Side-chain replacements in an antibody Fv directed at a human cold-shock domain

The target is the cold-shock domain of human calcium-regulated heat-stable protein 1: VYKGVCKCFCRSKGHGFITPADGGPDIFLHISDVEGEYVPVEGDEVTYKMCSIPPKNEKLQAVEVVIT

The starting binder is an antibody Fv: VH: QVELVQSGAEVKKPGESLKISCKGSGYISPYLSTGWVRQAPGKGLEWMGEILPYDDIIEYSPSFQGQVTISADKSISTAYLQWSSLKASDTAMYYCARLDYAEKGIDYWGQGTLVTVSS VL: DIALTQPASVSGSPGQSITISCTGTSSDPRREFVFSWYQQHPGKAPKLMIYEDSYRASGVSNRFSGSKSGNTASLTISGLQAEDEADYYCSSLDESGNGLVFGGGTKLTVL

Predicted starting complex, target first:
Amino acid sequence: VYKGVCKCFCRSKGHGFITPADGGPDIFLHISDVEGEYVPVEGDEVTYKMCSIPPKNEKLQAVEVVIT
Amino acid sequence: QVELVQSGAEVKKPGESLKISCKGSGYISPYLSTGWVRQAPGKGLEWMGEILPYDDIIEYSPSFQGQVTISADKSISTAYLQWSSLKASDTAMYYCARLDYAEKGIDYWGQGTLVTVSS
Amino acid sequence: DIALTQPASVSGSPGQSITISCTGTSSDPRREFVFSWYQQHPGKAPKLMIYEDSYRASGVSNRFSGSKSGNTASLTISGLQAEDEADYYCSSLDESGNGLVFGGGTKLTVL
Repeated sequence: VYKGVCKCFCRSKGHGFITPADGGPDIFLHISDVEGEYVPVEGDEVTYKMCSIPPKNEKLQAVEVVIT
Repeated sequence: QVELVQSGAEVKKPGESLKISCKGSGYISPYLSTGWVRQAPGKGLEWMGEILPYDDIIEYSPSFQGQVTISADKSISTAYLQWSSLKASDTAMYYCARLDYAEKGIDYWGQGTLVTVSS
Repeated sequence: DIALTQPASVSGSPGQSITISCTGTSSDPRREFVFSWYQQHPGKAPKLMIYEDSYRASGVSNRFSGSKSGNTASLTISGLQAEDEADYYCSSLDESGNGLVFGGGTKLTVL
């Protein structure tokens, strides 16, 4: 489980980005991977797991995202 | 391997309609869109808009809102760009492009469709 | 709502290094830019060279490098070759729903 902060979230596209707490590049998130009923907003503290993005499996996306 | 294959060049008169296609964006995922980029002769690249087929969301650049229609048929992995009434100023090369929001860039480009509108 | 500014042209001699700049401006002063770079030879589709400021796309020579300082991205080409003569575009996401915004492009001439 990783920690981060929601950097931005576009409601019309249903996706956004997380700034990881431990540094590194922004992590993509899609609304379908957010647990519960809340829509992320800039500044929300989140926890998440990571999973490879197919087909290249060279980048990671956030899954099981929980707004804390 | 991803390959975006666009329909062939078009020569049209002002006032005619046109629909051009881009086949090969078959992998549907929440971070991929198919966008359209215009390049007028001797000019730079302009983003026109995109379709995000995972969510069926279509968004246009403000300069192109109401000027074109973007659509897709997911069953045949094909995106479309269409005009109801072409103008001479629509003469340009049109590229489809796969925008990868996880990489924040266009990882694949179609070969381009040249549209010439002259009387 | 963003704009990206590039020089219209740059030139260099074979074997030299050159740098192409791209400066982002936005009505939102908190906006941080993430840049990609594209190479376009005449008559051909653009090709992704650099994404996320500094990562080379697959198959791109290590003579190409990207960096960013503040709101200015730099594409550096070392060991210039004749084949590097092309137009170069920077780009960044417009997260207000417009997808990408492109710079005006820079023509690189290898003399």

The site considered here spans the target's strand residues K7, C8, C10, H15, F17, F28, H30 and K59, the helical S32, and loop residues including S12, K13, D26 and I53 to K56. It thus mixes aromatic rings with lysines. Binder residues are labelled heavy or light and numbered sequentially along each chain. All structures and effects on binding described here are computed, not measured. Each mutant is compared with its parent, the best design so far. The first parent is the starting Fv, which cannot be placed reliably on the target, so its contacts are unknown.

The first mutant combines heavy P30D, E59S and K104S, one in each heavy-chain binding loop. These replacements are predicted to leave the binder about as potent as the parent. Its placement remains uncertain, and they are not kept.

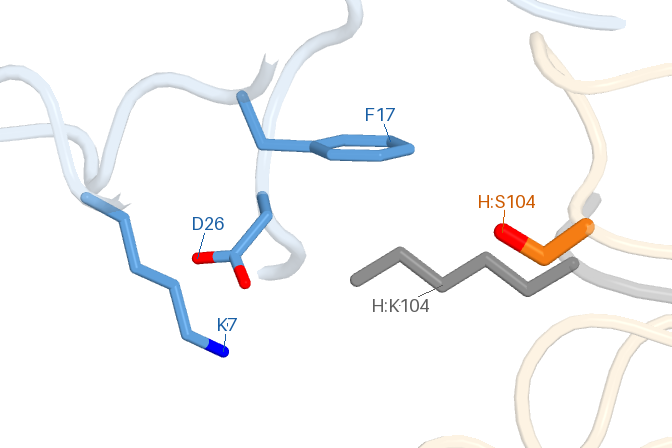
Heavy K104S is shown with target K7, F17 and D26, with the old side chain gray, the new one orange and target residues blue. Throughout, dashed lines are the polar contacts of just the one model drawn; the description keeps to bonds found in a majority of the models.

Heavy I57T, in CDR-H2, comes with light E52I and L93M, in CDR-L2 and CDR-L3. Prediction places this mutant roughly level with the parent. No dependable binding geometry emerges, and the parent stays.

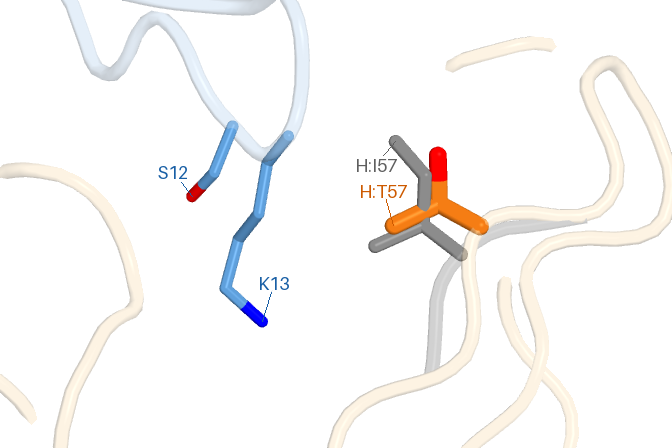
Heavy I57T is shown with target S12 and K13.

Heavy Y101T and E103W move aromatic bulk along CDR-H3, while light E32Y adds a ring to CDR-L1. The computed verdict is worse binding. With neither design placed reliably, no contact explains the decline.

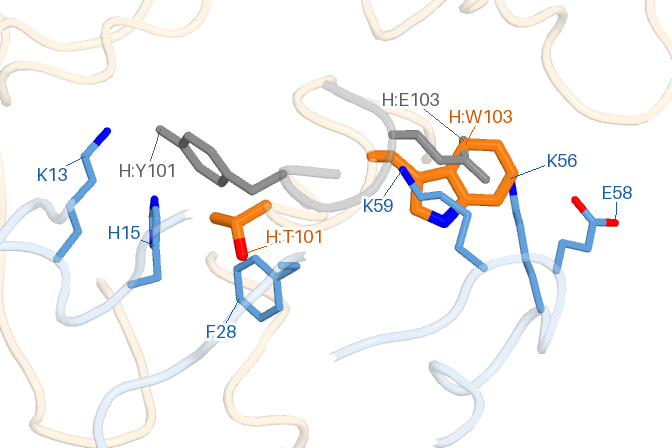
Heavy Y101T and E103W appear with target K13, H15, F28, K56, E58 and K59.

Heavy D55H removes an acid from CDR-H2, heavy E103D shortens one in CDR-H3, and light G99E adds one to CDR-L3. Following these replacements, the target is expected to be bound less well than by the parent. The geometry is again too uncertain to supply a reason.

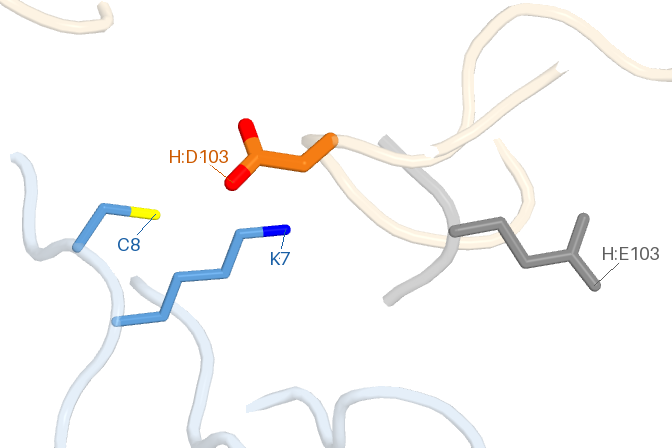
Heavy E103D is shown with target K7 and C8, with the old binder laid onto the new pose.

Heavy Y31K exchanges a ring in CDR-H1 for a long, positive side chain. In this mutant, the modelled association with the target is weaker than in the parent. A lysine may be unwelcome near a lysine-rich site, although there are no reliable contacts to confirm this.

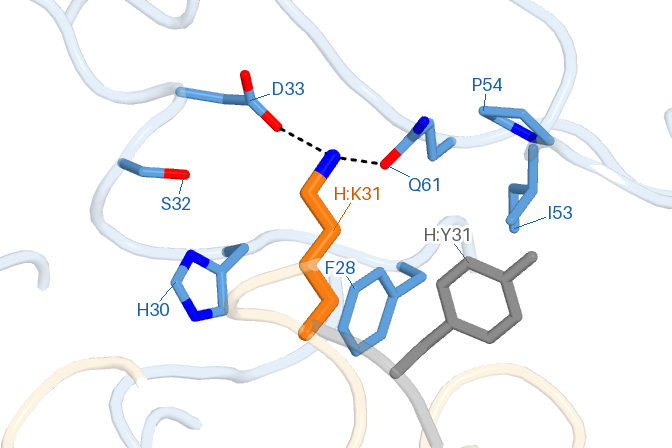
Heavy Y31K appears with target F28, H30, S32, D33, I53, P54 and Q61.

Heavy D55Q and light E52Y each remove a negative charge, and light L93D puts one in place of a hydrophobic side chain. Against the target, this mutant is predicted to perform worse than the parent. It has no settled orientation, so the cause is unresolved.

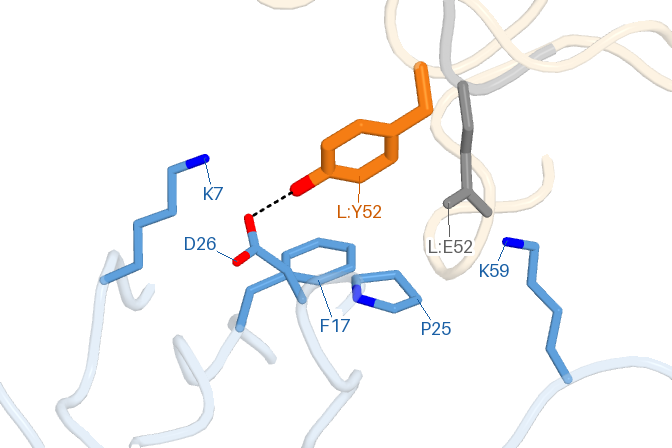
Light E52Y is shown with target K7, F17, P25, D26 and K59.

Heavy Y27W enlarges a ring in CDR-H1, heavy Y54N removes one from CDR-H2, and light R30Y adds one to CDR-L1. Together they are expected to leave the binder about as potent as the parent. Its position is still undefined, and the starting Fv remains the parent.

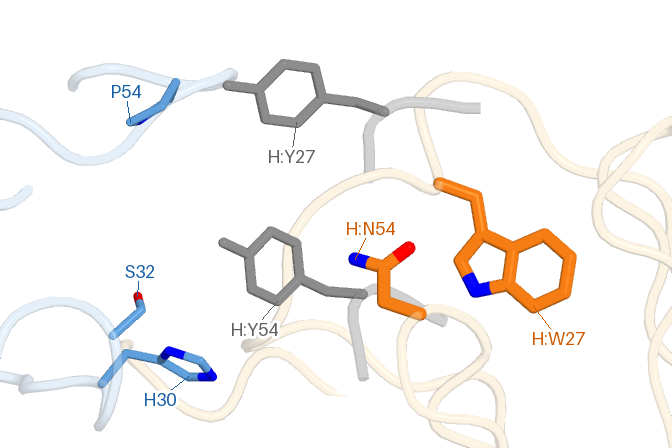
Heavy Y27W and Y54N appear with target H30, S32 and P54.

Heavy Y31S, E103A and K104S shrink three side chains in CDR-H1 and CDR-H3. Prediction places this mutant far above the parent, and it becomes the new parent. The Fv now takes a well-defined position, with heavy S31 resting against target F28, while heavy A103 and S104 only graze target K59 and F17, respectively. Serine at heavy 31 may permit a close approach that tyrosine and lysine both obstruct, but this mutant alone cannot separate the three replacements.

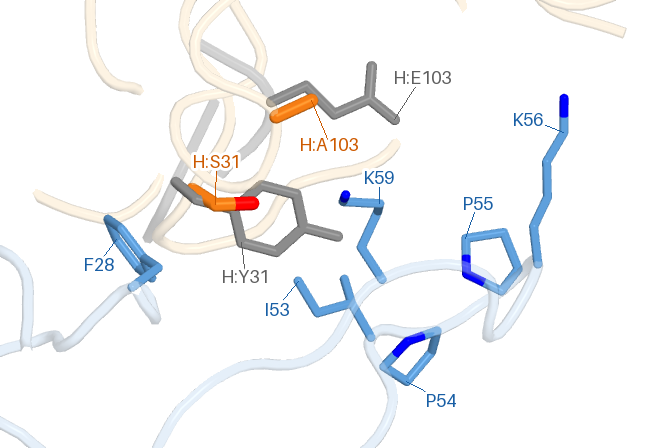
Heavy Y31S and E103A are shown with target F28, I53, P54, P55, K56 and K59.

Heavy S104K restores the original lysine where serine only brushes target F17. The computed verdict is better binding, and the replacement is carried forward. The lysine lies against target F17 and forms a salt bridge with target D26. Its hydrocarbon stem suits the ring and its charged tip suits the acid, which probably outweighs the like charge of nearby target K7.

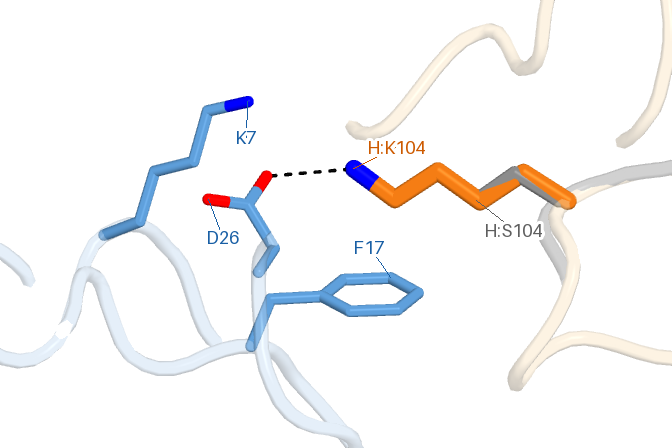
Heavy S104K appears with target K7, F17 and D26.

Heavy A103E restores glutamate where alanine makes marginal contact with target K59. Following this replacement, the target is expected to be bound about as well as by the parent, which is retained. The glutamate lies against target K59 and pairs with target K56, but it nears the acidic target E58, and light E95 loses its salt bridge to target K7. These effects may cancel. Because this mutant differs from the starting Fv only by heavy Y31S, that replacement is sufficient for the large predicted gain.

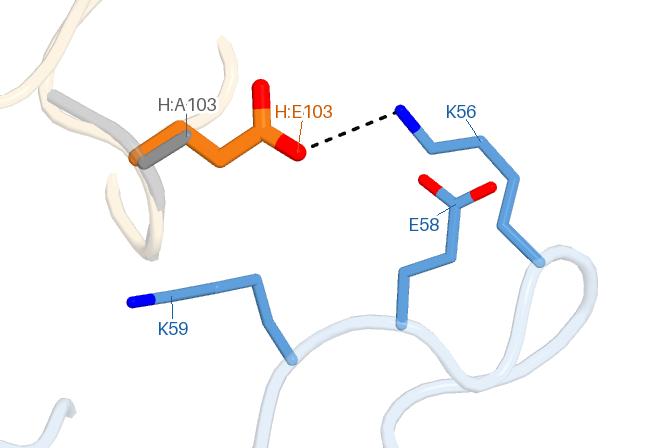
Heavy A103E is shown with target K56, E58 and K59.

The next mutant carries heavy P30L, heavy L52Q and light E95W. In the parent, heavy P30 rests on target F28 and H30, heavy L52 meets target K13, and light E95 pairs with target K7. In this mutant, the modelled association is weaker than in the parent. Heavy L30 keeps only target H30, heavy Q52 hydrogen-bonds to target H15, and light W95 covers target K7, C8 and F17. Light E32 takes over the salt bridge, but heavy Y54 and D55 no longer pack against target H30. A looser fit around that histidine may contribute.

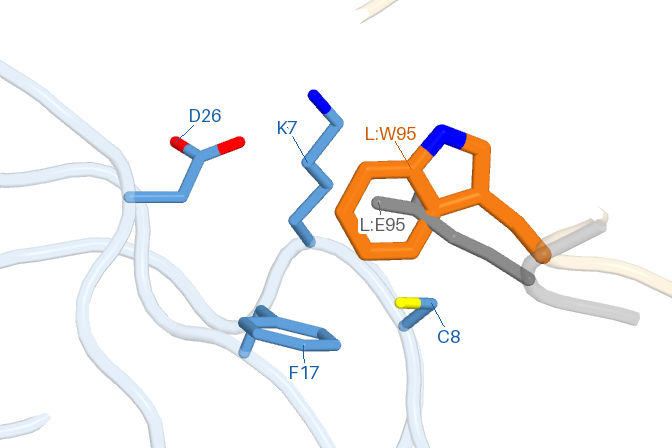
Light E95W appears with target K7, C8, F17 and D26.

Heavy E59F is combined with light L93W and G97Q. In the parent, heavy E59 hydrogen-bonds to target S12 and lies along target K13, light L93 contacts target F17, and the backbone of light G97 hydrogen-bonds to target K13. Against the target, this mutant is predicted to perform far worse than the parent. Heavy F59 still touches both partners but makes no hydrogen bond, light W93 only grazes target K13, and light Q97 has no stable contact. Heavy D55 also loses its hydrogen bond to target H30. The added bulk plausibly shifts the Fv, though no single replacement can be blamed.

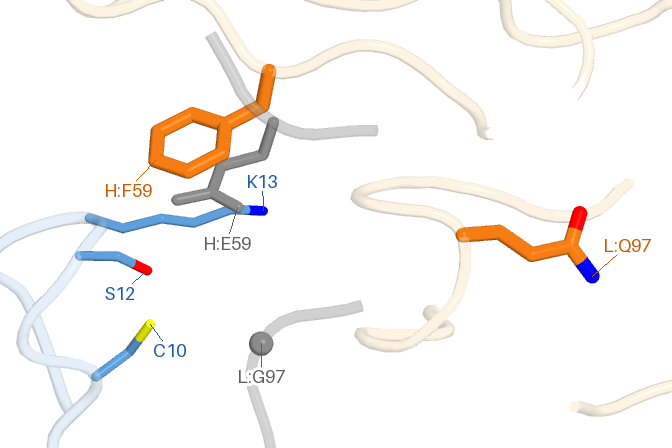
Heavy E59F and light G97Q are shown with target C10, S12 and K13.

Heavy A102D introduces an acid where alanine rests against target K59. It is predicted to leave the binder about as potent as the parent, and is not kept. The aspartate forms a salt bridge with target K59, as does heavy D100, and it hydrogen-bonds to target Q61. However, heavy K104 loses its bridge to target D26 and heavy P30 leaves target F28, so the new interactions appear to be traded for old ones.

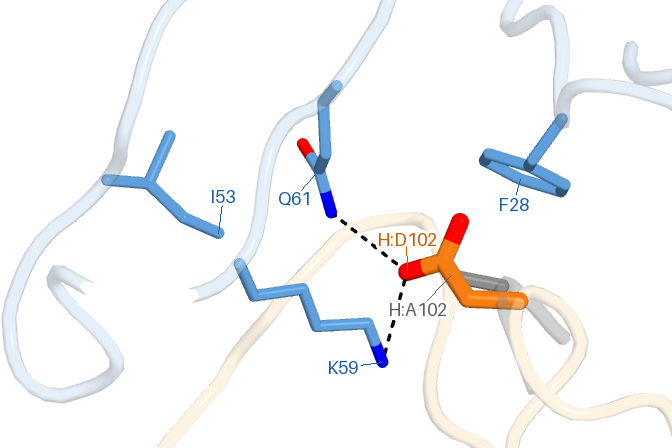
Heavy A102D appears with target F28, I53, K59 and Q61.

Heavy D100E, A103E and G105A all fall in CDR-H3, where heavy D100 and G105 have no persistent target contact and heavy A103 just reaches target K59. Prediction places this mutant above the parent, and all three replacements are carried forward. Heavy E100 brushes target I53, heavy E103 lies against target K59 near E58, and heavy A105 has no steady partner. Heavy K104 gains packing with target D26, and light E95 with target K7. Since heavy A103E alone makes little difference, the other two may help by shaping the loop, alanine being less flexible than glycine, but their contributions are not separated.

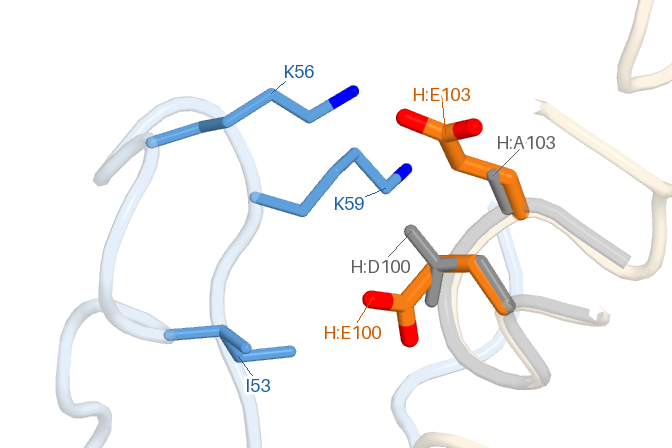
Heavy A103E and D100E are shown with target I53, K56 and K59.

Heavy E100Y puts a ring where glutamate lightly touches target I53. The computed verdict is far worse binding. The Fv can no longer be placed reliably. Both aspartate and glutamate are compatible with a defined complex, so the bulk of tyrosine or the loss of charge may disturb CDR-H3. The slight direct contact does not explain so large an effect.

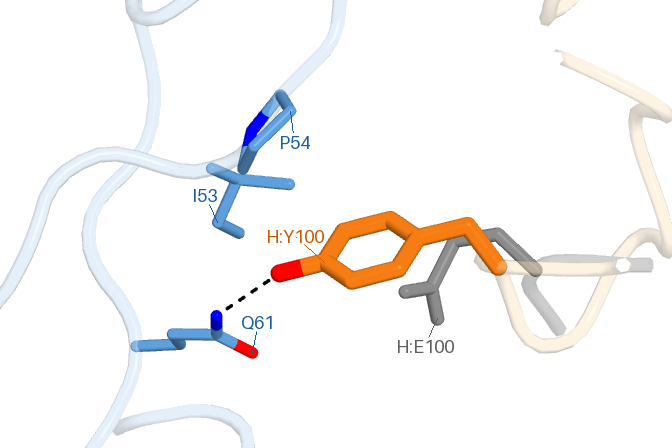
Heavy E100Y appears with target I53, P54 and Q61, with the old binder laid onto the new pose.

Heavy P30Y and E50D come with light E95K. In the parent, heavy P30 touches target H30, heavy E50 pairs with target K13, and light E95 bridges to target K7 while lying against target C8 and F17. Following these replacements, the target is expected to be bound far less well than by the parent. Heavy Y30 contacts target F28 and H30 and hydrogen-bonds to target S32, and heavy D50 keeps its bridge. Light K95 has no stable contact, although light E32 now pairs with target K7, and heavy Y54 and D55 lose their packing against target H30. Repulsion from target K7 and crowding around the histidine are both plausible causes.

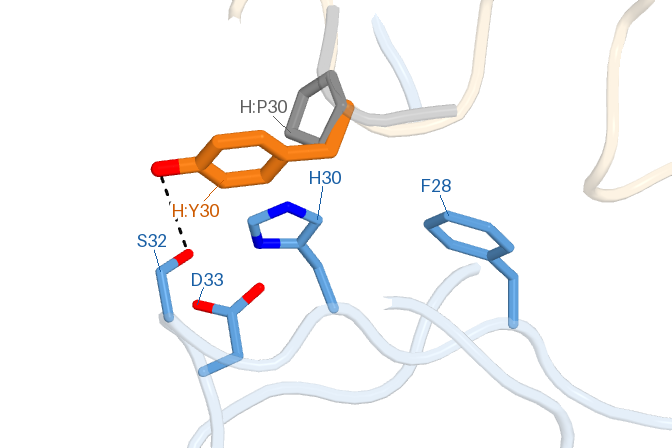
Heavy P30Y is shown with target F28, H30, S32 and D33.

Heavy I57H, E59Y and R98Y are made together. In the parent, heavy I57 and E59 lie against target K13, heavy E59 hydrogen-bonds to target S12, and heavy R98 sits near the like charge of target K56. In this mutant, the modelled association is far weaker than in the parent. Heavy H57 and Y59 both hydrogen-bond to the backbone of the target loop at S12, and heavy Y98 has no steady contact. Meanwhile, heavy D55 loses its hold on target H30, and heavy K104 its packing with target D26. The local gains may come at the expense of the wider fit.

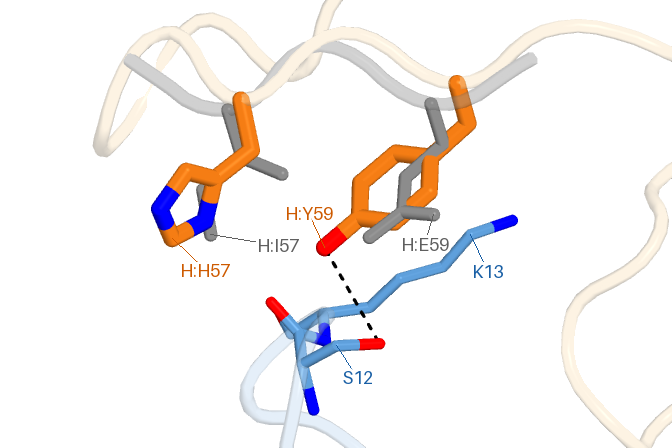
Heavy E59Y and I57H appear with target S12 and K13.

The best design overall, predicted to bind far better than the starting Fv, differs from it by heavy Y31S, D100E and G105A: VH: QVELVQSGAEVKKPGESLKISCKGSGYISPSLSTGWVRQAPGKGLEWMGEILPYDDIIEYSPSFQGQVTISADKSISTAYLQWSSLKASDTAMYYCARLEYAEKAIDYWGQGTLVTVSS VL: DIALTQPASVSGSPGQSITISCTGTSSDPRREFVFSWYQQHPGKAPKLMIYEDSYRASGVSNRFSGSKSGNTASLTISGLQAEDEADYYCSSLDESGNGLVFGGGTKLTVL

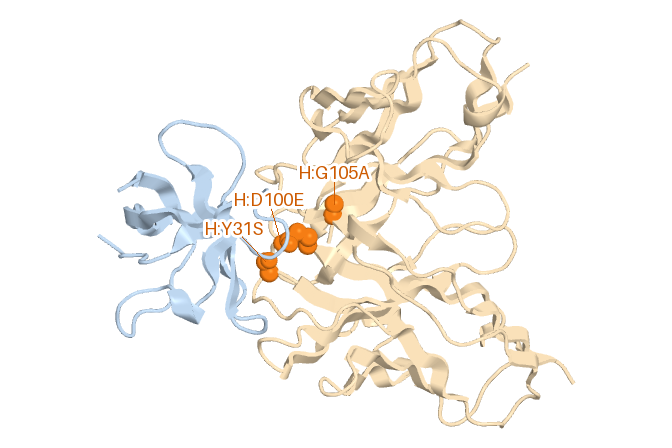
The final complex is shown with the target pale blue, the binder pale orange and the side chains that differ from the start as orange spheres.

The predictions favor a binder that fits closely over the target's aromatic residues and meets the surrounding lysines with acids. The clearest preferences are a small serine at heavy 31, against target F28, and a lysine at heavy 104, reaching across target F17 to D26. In the final model, the ring of heavy Y101 lies on target H15, F17 and F28, light L93 adds hydrophobic contact with target F17, and heavy Y27 rests on target P54 and P55. Heavy P30, Y54 and D55 surround target H30. Heavy E50, heavy D107, light E52 and light E95 pair with target K13, K56, K59 and K7, respectively, while heavy E59 and light G97 hydrogen-bond to target S12 and K13. These roles rest on modelled contacts rather than on single replacements.

Within CDR-H3, the predictions favor glutamate at heavy 100 together with alanine at heavy 105, whereas an acid added alone at heavy 102 or 103 brings no clear benefit. They disfavor tyrosine or lysine at heavy 31 and tyrosine at heavy 100. Less certainly, because the evidence comes from combined replacements, they also disfavor bulky residues at heavy 30 and 59 or light 93 and 97, and loss of the acid at light 95. An added salt bridge or hydrogen bond is not expected to help when it displaces contacts elsewhere in the interface.